Student: What surface does this minibinder cover on its target, molybdenum cofactor guanylyltransferase from Neorhodopirellula lusitana?

Target: MSIRKAFFLVETISMANRSSCPLLGVVLAGGRSSRMGRCKALLTHTDGTTFLHQAIEQVRPLSEVVACAIAQDQQDVAQIIPADVTTLRDQCDQRGPAEGLLRALEFAASHACVGAFVIPVDVPALGTSELQLVQQSFECFPNDVSCAVSDNSPDRLEPLIAIYPTGLLPSIAALAKSDNRSLYRFIKKHSHHRVPLPPHTLKNVNHPDDWNEPSPHDSKS

Starting binder: MSLNPAESETKNPEGIELFRELYRLFEAGASAAERWAAYGRLASRFNAEEQEDVTDFLHELEVMEAW

Predicted complex (target, then binder):
Amino acid sequence: MSIRKAFFLVETISMANRSSCPLLGVVLAGGRSSRMGRCKALLTHTDGTTFLHQAIEQVRPLSEVVACAIAQDQQDVAQIIPADVTTLRDQCDQRGPAEGLLRALEFAASHACVGAFVIPVDVPALGTSELQLVQQSFECFPNDVSCAVSDNSPDRLEPLIAIYPTGLLPSIAALAKSDNRSLYRFIKKHSHHRVPLPPHTLKNVNHPDDWNEPSPHDSKS
Amino acid sequence: MSLNPAESETKNPEGIELFRELYRLFEAGASAAERWAAYGRLASRFNAEEQEDVTDFLHELEVMEAW
């Protein structure tokens, strides 16, 4: 075997091991905390790690690049975003999570990512192993939304724990400009796949004192 | 951010008023359980399509809370 053929085989193997689904990991931290009295991104685990930093670290192993989506005026969150994490700011105040998703898909498109892996900050029990199940679904169906559901409530979508294909950028742009910016209804109207996750990993925590054993999200639609 | 109740696809006046009441409860800080209970008291007044529209809205309010 010639040295030239050996180099070609190594280069071919290296390209074949490259991610075929490069993802933007994006933590949505732009929610207003006034209803809850605290910024959820700044809540901490018992070891002092913020919910923001944990969310970043859980999505990072599955991401080509990581970003954090925040509101224009969230300086307290901005100053704790790691230097290697891109800050994406809303362009329109008080437009809900669809605005942050629009910023994420624009960034994903400009960075050759095929999707945006969205996660929120208020699910501190959600880990990389659960997120890998969502990624595996997206790898099988990269033109469709892959969206978490609870194992015990498979009819109930979790739109903030989902991978949105970058090809949906025009549709998300239209949604973000519309009067009804519902991500829940958006996913229902588009081709999507539901990824069951353990209920305790989906527990939302809004205050430190709410960090208890989760009740599953058992509401039936 | 605010969800516009007039954007609901229901033309039933009771449905429009329910969307507005659920949004008022959300803005006032009512829990998801309180909002679902408010719907539950009126659910039998709506057909299956109207019920799906309202339950989709209730789920979106929970998305807004998680954000």

Tutor: It covers glycine-rich loops and a patch around target Pro159, Leu160 and Tyr184, bordered by arginines and lysines. The binder's third helix supplies most contacts. All structures and binding effects here are predicted, not measured.

Student: The starting design is our reference. What does Glu7→Ser/Glu65→Asp do?

Tutor: It is expected to be a stronger binder and becomes the reference. Ser7 removes a negative charge near target Asp179, plausibly easing repulsion. The shorter Asp65 keeps the salt bridge to target Arg35 and the backbone hydrogen bond to target Lys40, while binder Leu3 gains contact with target Ser182. Neither edit can take sole credit.

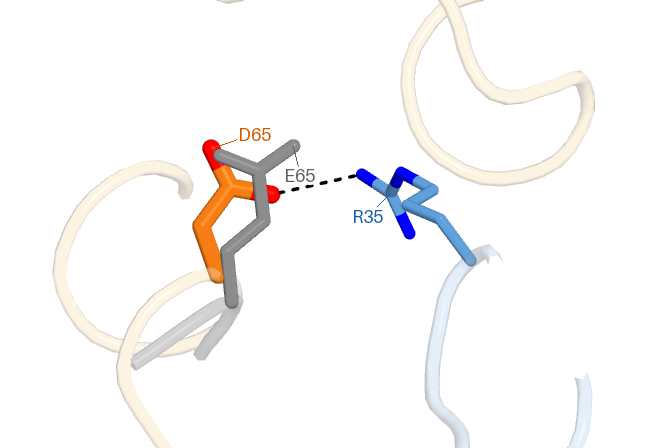
Glu65→Asp beside target Arg35, with the old side chain gray, the new one orange and target residues blue. Dashes in these pictures mark polar contacts in a single prediction; the text follows the consensus of the predictions, so the two can differ.

Student: And Met1→Trp/His59→Trp?

Tutor: Predicted binding is essentially unchanged, so the reference stays. Position 1 loses its backbone hydrogen bond to target Arg181. Trp59, in the third helix, lies against target Arg156 and Tyr184 as histidine does, and also reaches Asp155. The effects may be small or may cancel.

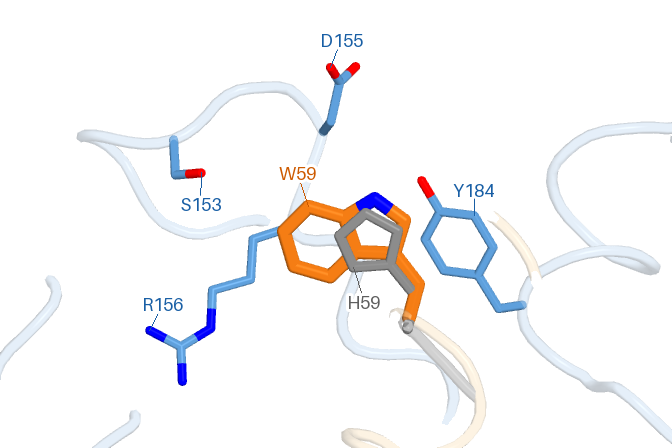
His59→Trp with target Ser153, Asp155, Arg156 and Tyr184.

Student: What about Met1→Phe/Arg35→Ser/Asp56→Glu?

Tutor: That is computed to be highly unfavorable, with no reliable placement on the target. In the reference, Met1 bonds to target Arg181, binder Arg35 has no lasting contact, and Asp56 pairs with target Lys188. Glutamate keeps the charge, so its extra length may matter, though the other edits could be responsible.

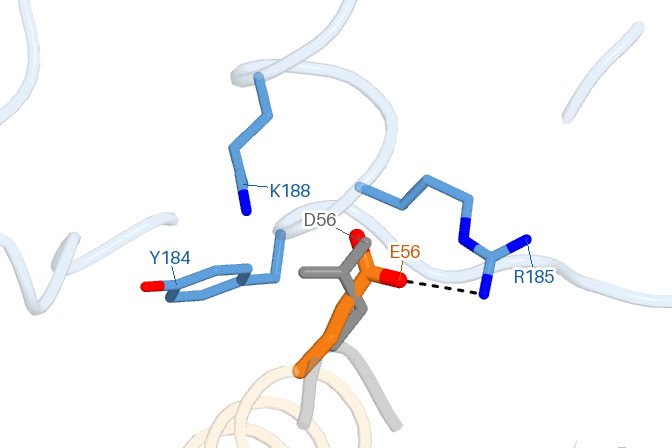
Asp56→Glu with target Tyr184, Arg185 and Lys188.

Student: How does Asp53→Gln/Asp56→Tyr/Glu60→Leu fare?

Tutor: A much weaker binder is expected, and its position is uncertain. The edits strip acids from the third helix. Asp53 pairs with target Arg185 and Asp56 with target Lys188, while Glu60 hydrogen-bonds to target Ser182 and the backbone of Leu183 and Tyr184. Leucine's side chain cannot make such bonds.

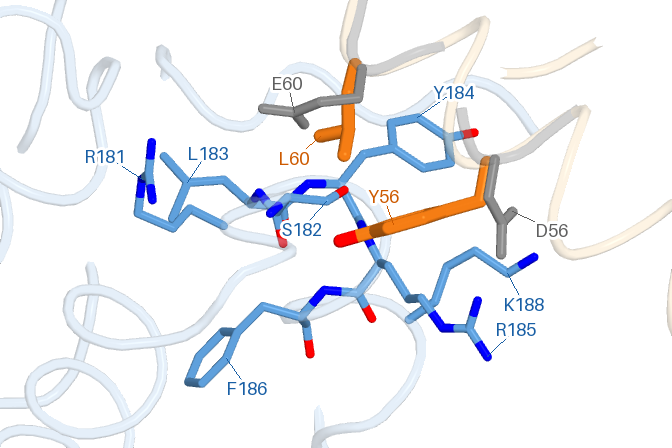
Asp56→Tyr/Glu60→Leu, laid onto the reference pose, with target residues Arg181 through Phe186 and Lys188.

Student: What happens with Glu9→Ile/Asp56→Gly/Ala66→Val?

Tutor: The computed effect is very unfavorable, leaving no trustworthy pose. Glu9, in the N-terminal loop, can no longer pair with target Arg185, nor Asp56 with target Lys188. Glycine may also loosen the helix, and valine may crowd the spot where Ala66 grazes target Lys40, Asp122 and Leu160.

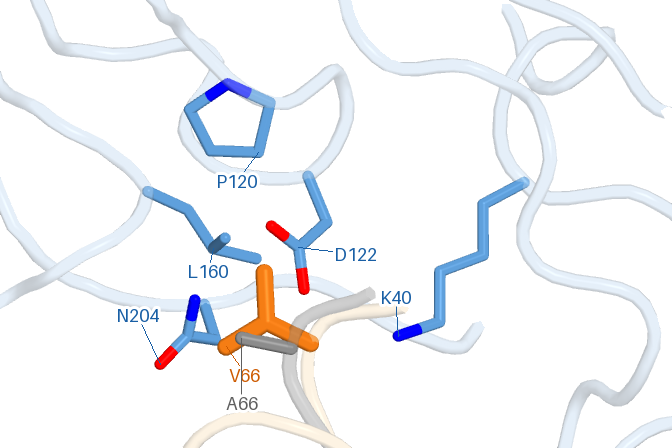
Ala66→Val, laid onto the reference pose, with target Lys40, Pro120, Asp122, Leu160 and Asn204.

Student: And Met1→Ala/Val63→Trp?

Tutor: This is expected to be a far weaker binder, without a dependable pose. Val63 nestles against target Pro159, Leu160 and Tyr184, where tryptophan is probably too bulky. The earlier Met1 replacement alongside Trp59 is tolerated, which points suspicion toward position 63.

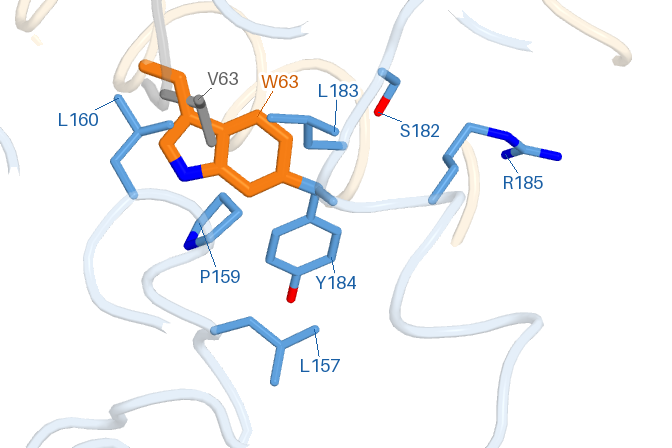
Val63→Trp with target Pro159, Leu160, Tyr184 and their neighbors.

Student: What comes of Asn4→Tyr/Glu62→Thr?

Tutor: The pair is computed to be unfavorable. Asn4 only brushes target Asp179, whereas Tyr4 rests on target Ser182, which binder Leu3 no longer contacts. Neutral Thr62, in the third helix, loses the salt bridge to target Arg156, a likely cost.

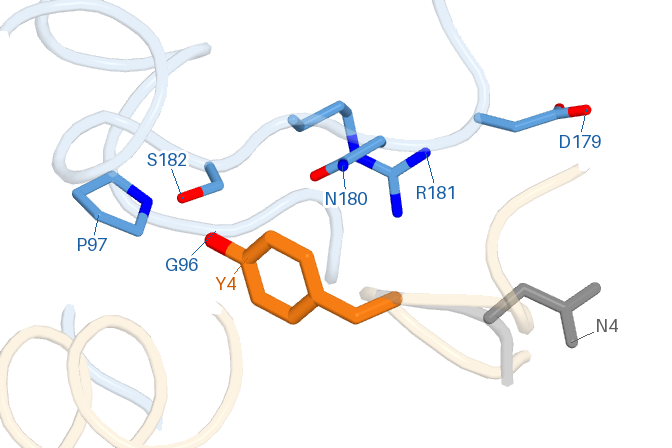
Asn4→Tyr with target Gly96, Pro97 and Asp179 through Ser182.

Student: How about Glu9→Tyr/Glu62→Asn?

Tutor: We expect a weaker binder. Tyr9 lies against target Asn180 and Arg185 but gives up the salt bridge to the latter, and Asn62 only skims target Arg156. Binder Ser8 gains a backbone hydrogen bond to target Asn180, while Leu3 leaves target Ser182. The new contacts apparently cannot replace the charge pairs.

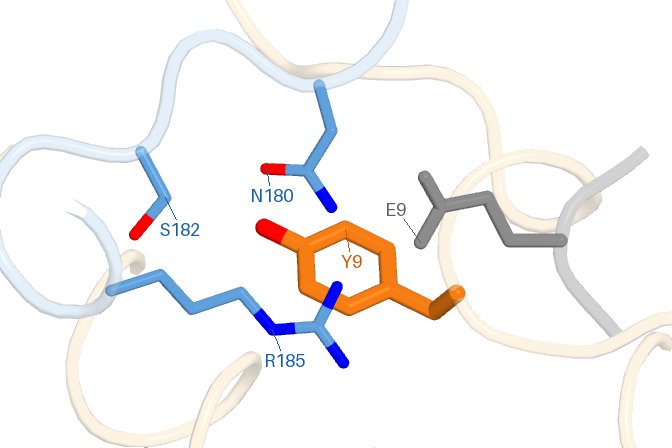
Glu9→Tyr with target Asn180, Ser182 and Arg185, the old binder laid onto the new pose.

Student: What does Phe26→Ile/Ala66→Met give?

Tutor: A large, unfavorable change is computed, and the binder cannot be placed with confidence. Phe26, in the first helix, lightly touches target Arg35. Ala66 sits near target Lys40, Asp122 and Leu160. As with valine, a larger residue may not fit there, though neither variant isolates that edit.

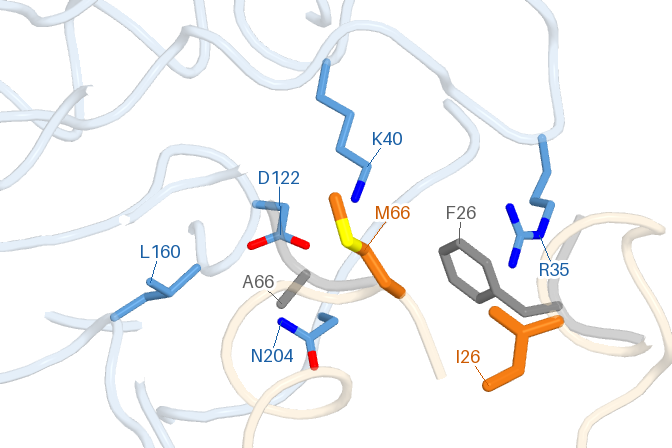
Ala66→Met/Phe26→Ile, laid onto the reference pose, with target Arg35, Lys40, Asp122, Leu160 and Asn204.

Student: And Asp53→Met/Asp65→Arg?

Tutor: It is expected to be a much weaker binder. Met53 loses the salt bridge to target Arg185. Arg65 keeps the backbone bond to target Lys40, but replaces an attraction to target Arg35 with a like charge, which probably repels. Binder Glu62 also loses its pairing with target Arg156.

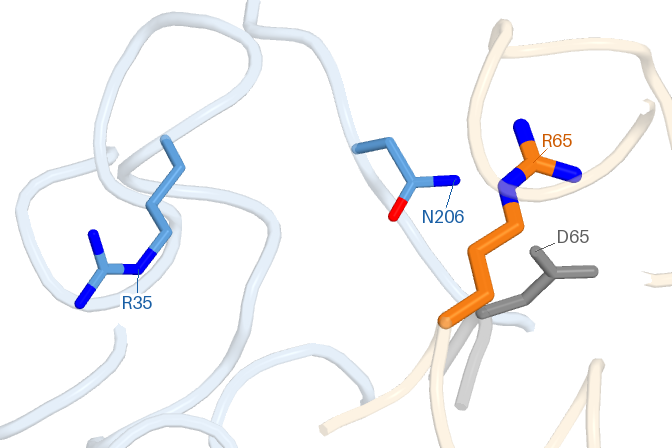
Asp65→Arg with target Arg35 and Asn206.

Student: What about Glu52→Asp/Glu60→Asp/Asp65→Gln?

Tutor: Together they are computed to be unfavorable. Asp52 no longer pairs with target Lys188. Asp60 keeps the bond to target Ser182 and pairs with Arg185, but loses the bonds to the target backbone. Neutral Gln65 makes only faint contact with target Arg35 and Lys40. Binder Asp53 and Met64 also lose target Arg185 and Pro97, respectively. An acid's reach seems to matter along with its charge.

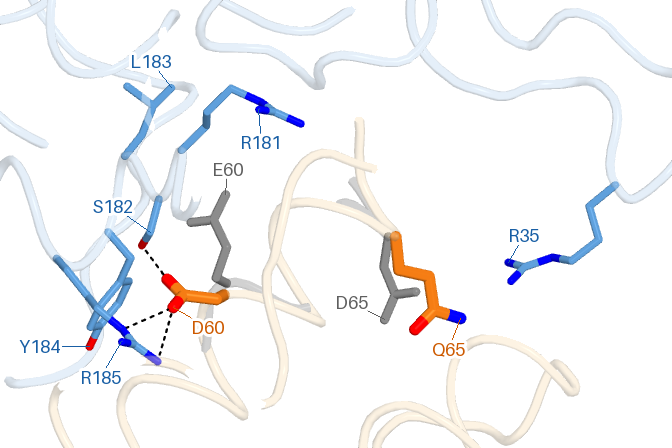
Glu60→Asp/Asp65→Gln with target Arg35 and Arg181 through Arg185.

Student: How does Met1→Ile/Val63→Ala do?

Tutor: A far weaker binder is expected, with no convincing pose. Alanine probably underfills the space against target Pro159, Leu160 and Tyr184. Alongside the tryptophan result, this suggests position 63 needs a side chain near valine's size, although both trials also alter Met1.

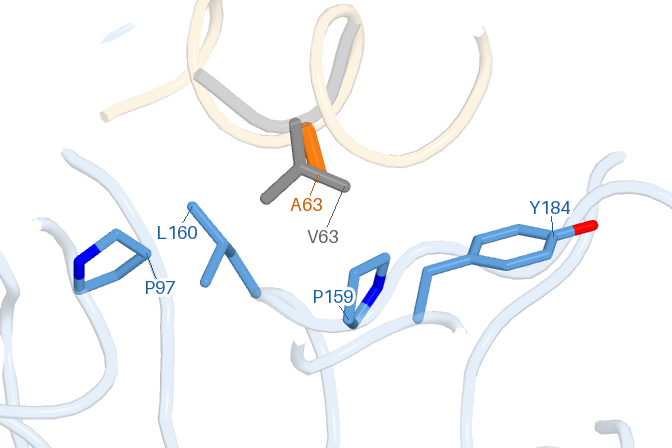
Val63→Ala with target Pro97, Pro159, Leu160 and Tyr184.

Student: And Ser2→Pro/Leu18→Met/His59→Tyr?

Tutor: The computed effect is about neutral, so the reference stands. Pro2, like serine, only grazes target Asp179 and Arg181, and position 18 has no persistent contact either way. Tyr59 keeps the packing against target Arg156 and Tyr184, suggesting that various aromatic rings suit this spot. Binder Ser7 gains contact with target Asp179.

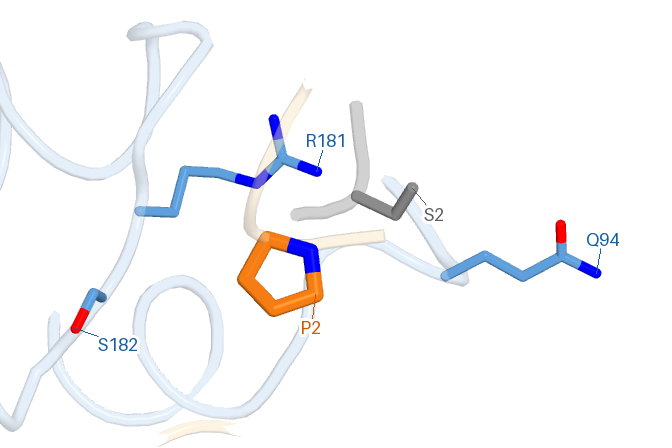
Ser2→Pro with target Gln94, Arg181 and Ser182.

Student: What follows from Ser2→Ala/Phe19→Arg/Phe26→Tyr?

Tutor: This is computed to be favorable and becomes the reference. Where Ser2 makes only glancing contact, Ala2 packs against target Arg95 and forms backbone hydrogen bonds with Gln94 and Arg181. Tyr26 rests more fully on target Arg35, a natural partner for an aromatic ring. Position 19, in the first helix, stays out of steady contact, and Met64 loses target Pro97. Closer seating at positions 2 and 26 may explain the gain, but no edit is isolated.

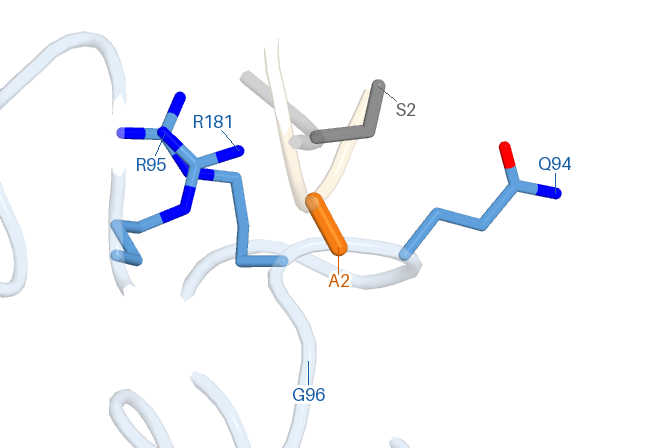
Ser2→Ala with target Gln94, Arg95, Gly96 and Arg181.

Student: What about Asn4→Tyr/Tyr26→Asp?

Tutor: We expect a much weaker binder. Tyr4 trades Asn4's backbone hydrogen bond with target Asp179 for packing on Ser182. Asp26 leaves target Arg35 and pairs with Arg32, as Asp65 now does too. Binder Pro5 and Met64 gain contacts, but Met1 loses its bond to target Arg181 and Glu9 its packing on target Arg185. New salt bridges apparently do not offset the shifted loop and lost ring.

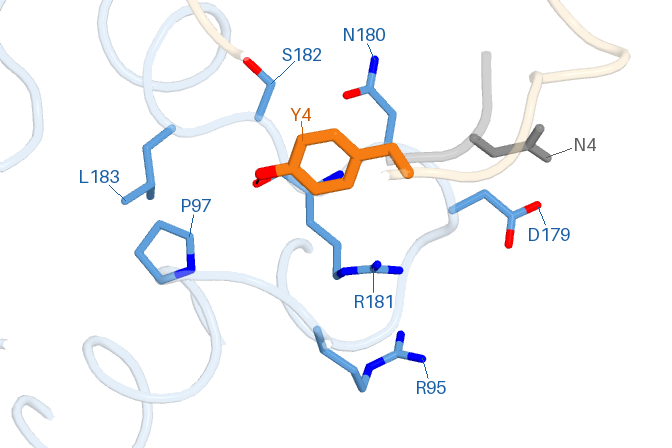
Asn4→Tyr with target Arg95, Pro97 and Asp179 through Leu183.

Student: Which design is best overall?

Tutor: The one carrying Ser2→Ala/Glu7→Ser/Phe19→Arg/Phe26→Tyr/Glu65→Asp. It is expected to be a much stronger binder than the start, and its interface is predicted with confidence.

Final binder: MALNPASSETKNPEGIELRRELYRLYEAGASAAERWAAYGRLASRFNAEEQEDVTDFLHELEVMDAW

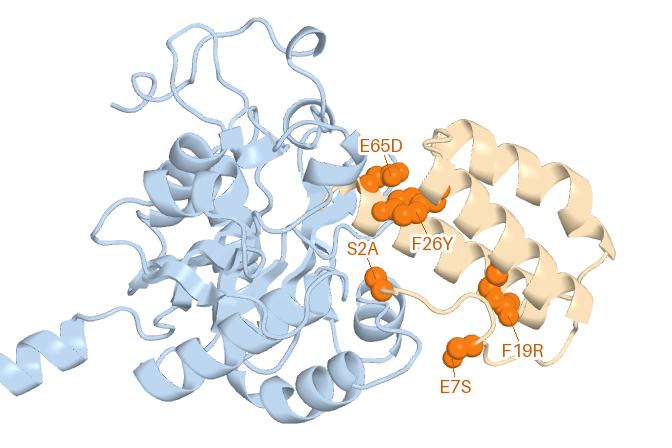
The final complex, with the target pale blue, the binder pale orange and side chains differing from the start as orange spheres.

Student: So what does this target want from a binder?

Tutor: The predictions favor acids facing its positive border: binder Glu52 and Asp56 at target Lys188, Glu9 and Asp56 at Arg185, Glu62 at Arg156, and Asp65 at Arg35. Binder Glu60 has the length to reach the target backbone at Leu183 and Tyr184.

They also favor a valine-sized side chain at binder position 63, a small one at 66, and aromatic rings at 26 and 59. Binder Met64 and Trp67 cover the glycine-rich loops throughout, though no trial edits them. The N-terminal loop seems best lying close to the target, with Ala2 and Asn4 making backbone bonds.

With the caveat that every trial combines edits, the predictions argue against removing or reversing the interface acids' charges, resizing positions 63 and 66, putting tyrosine at 4, or placing an acid beside target Asp179.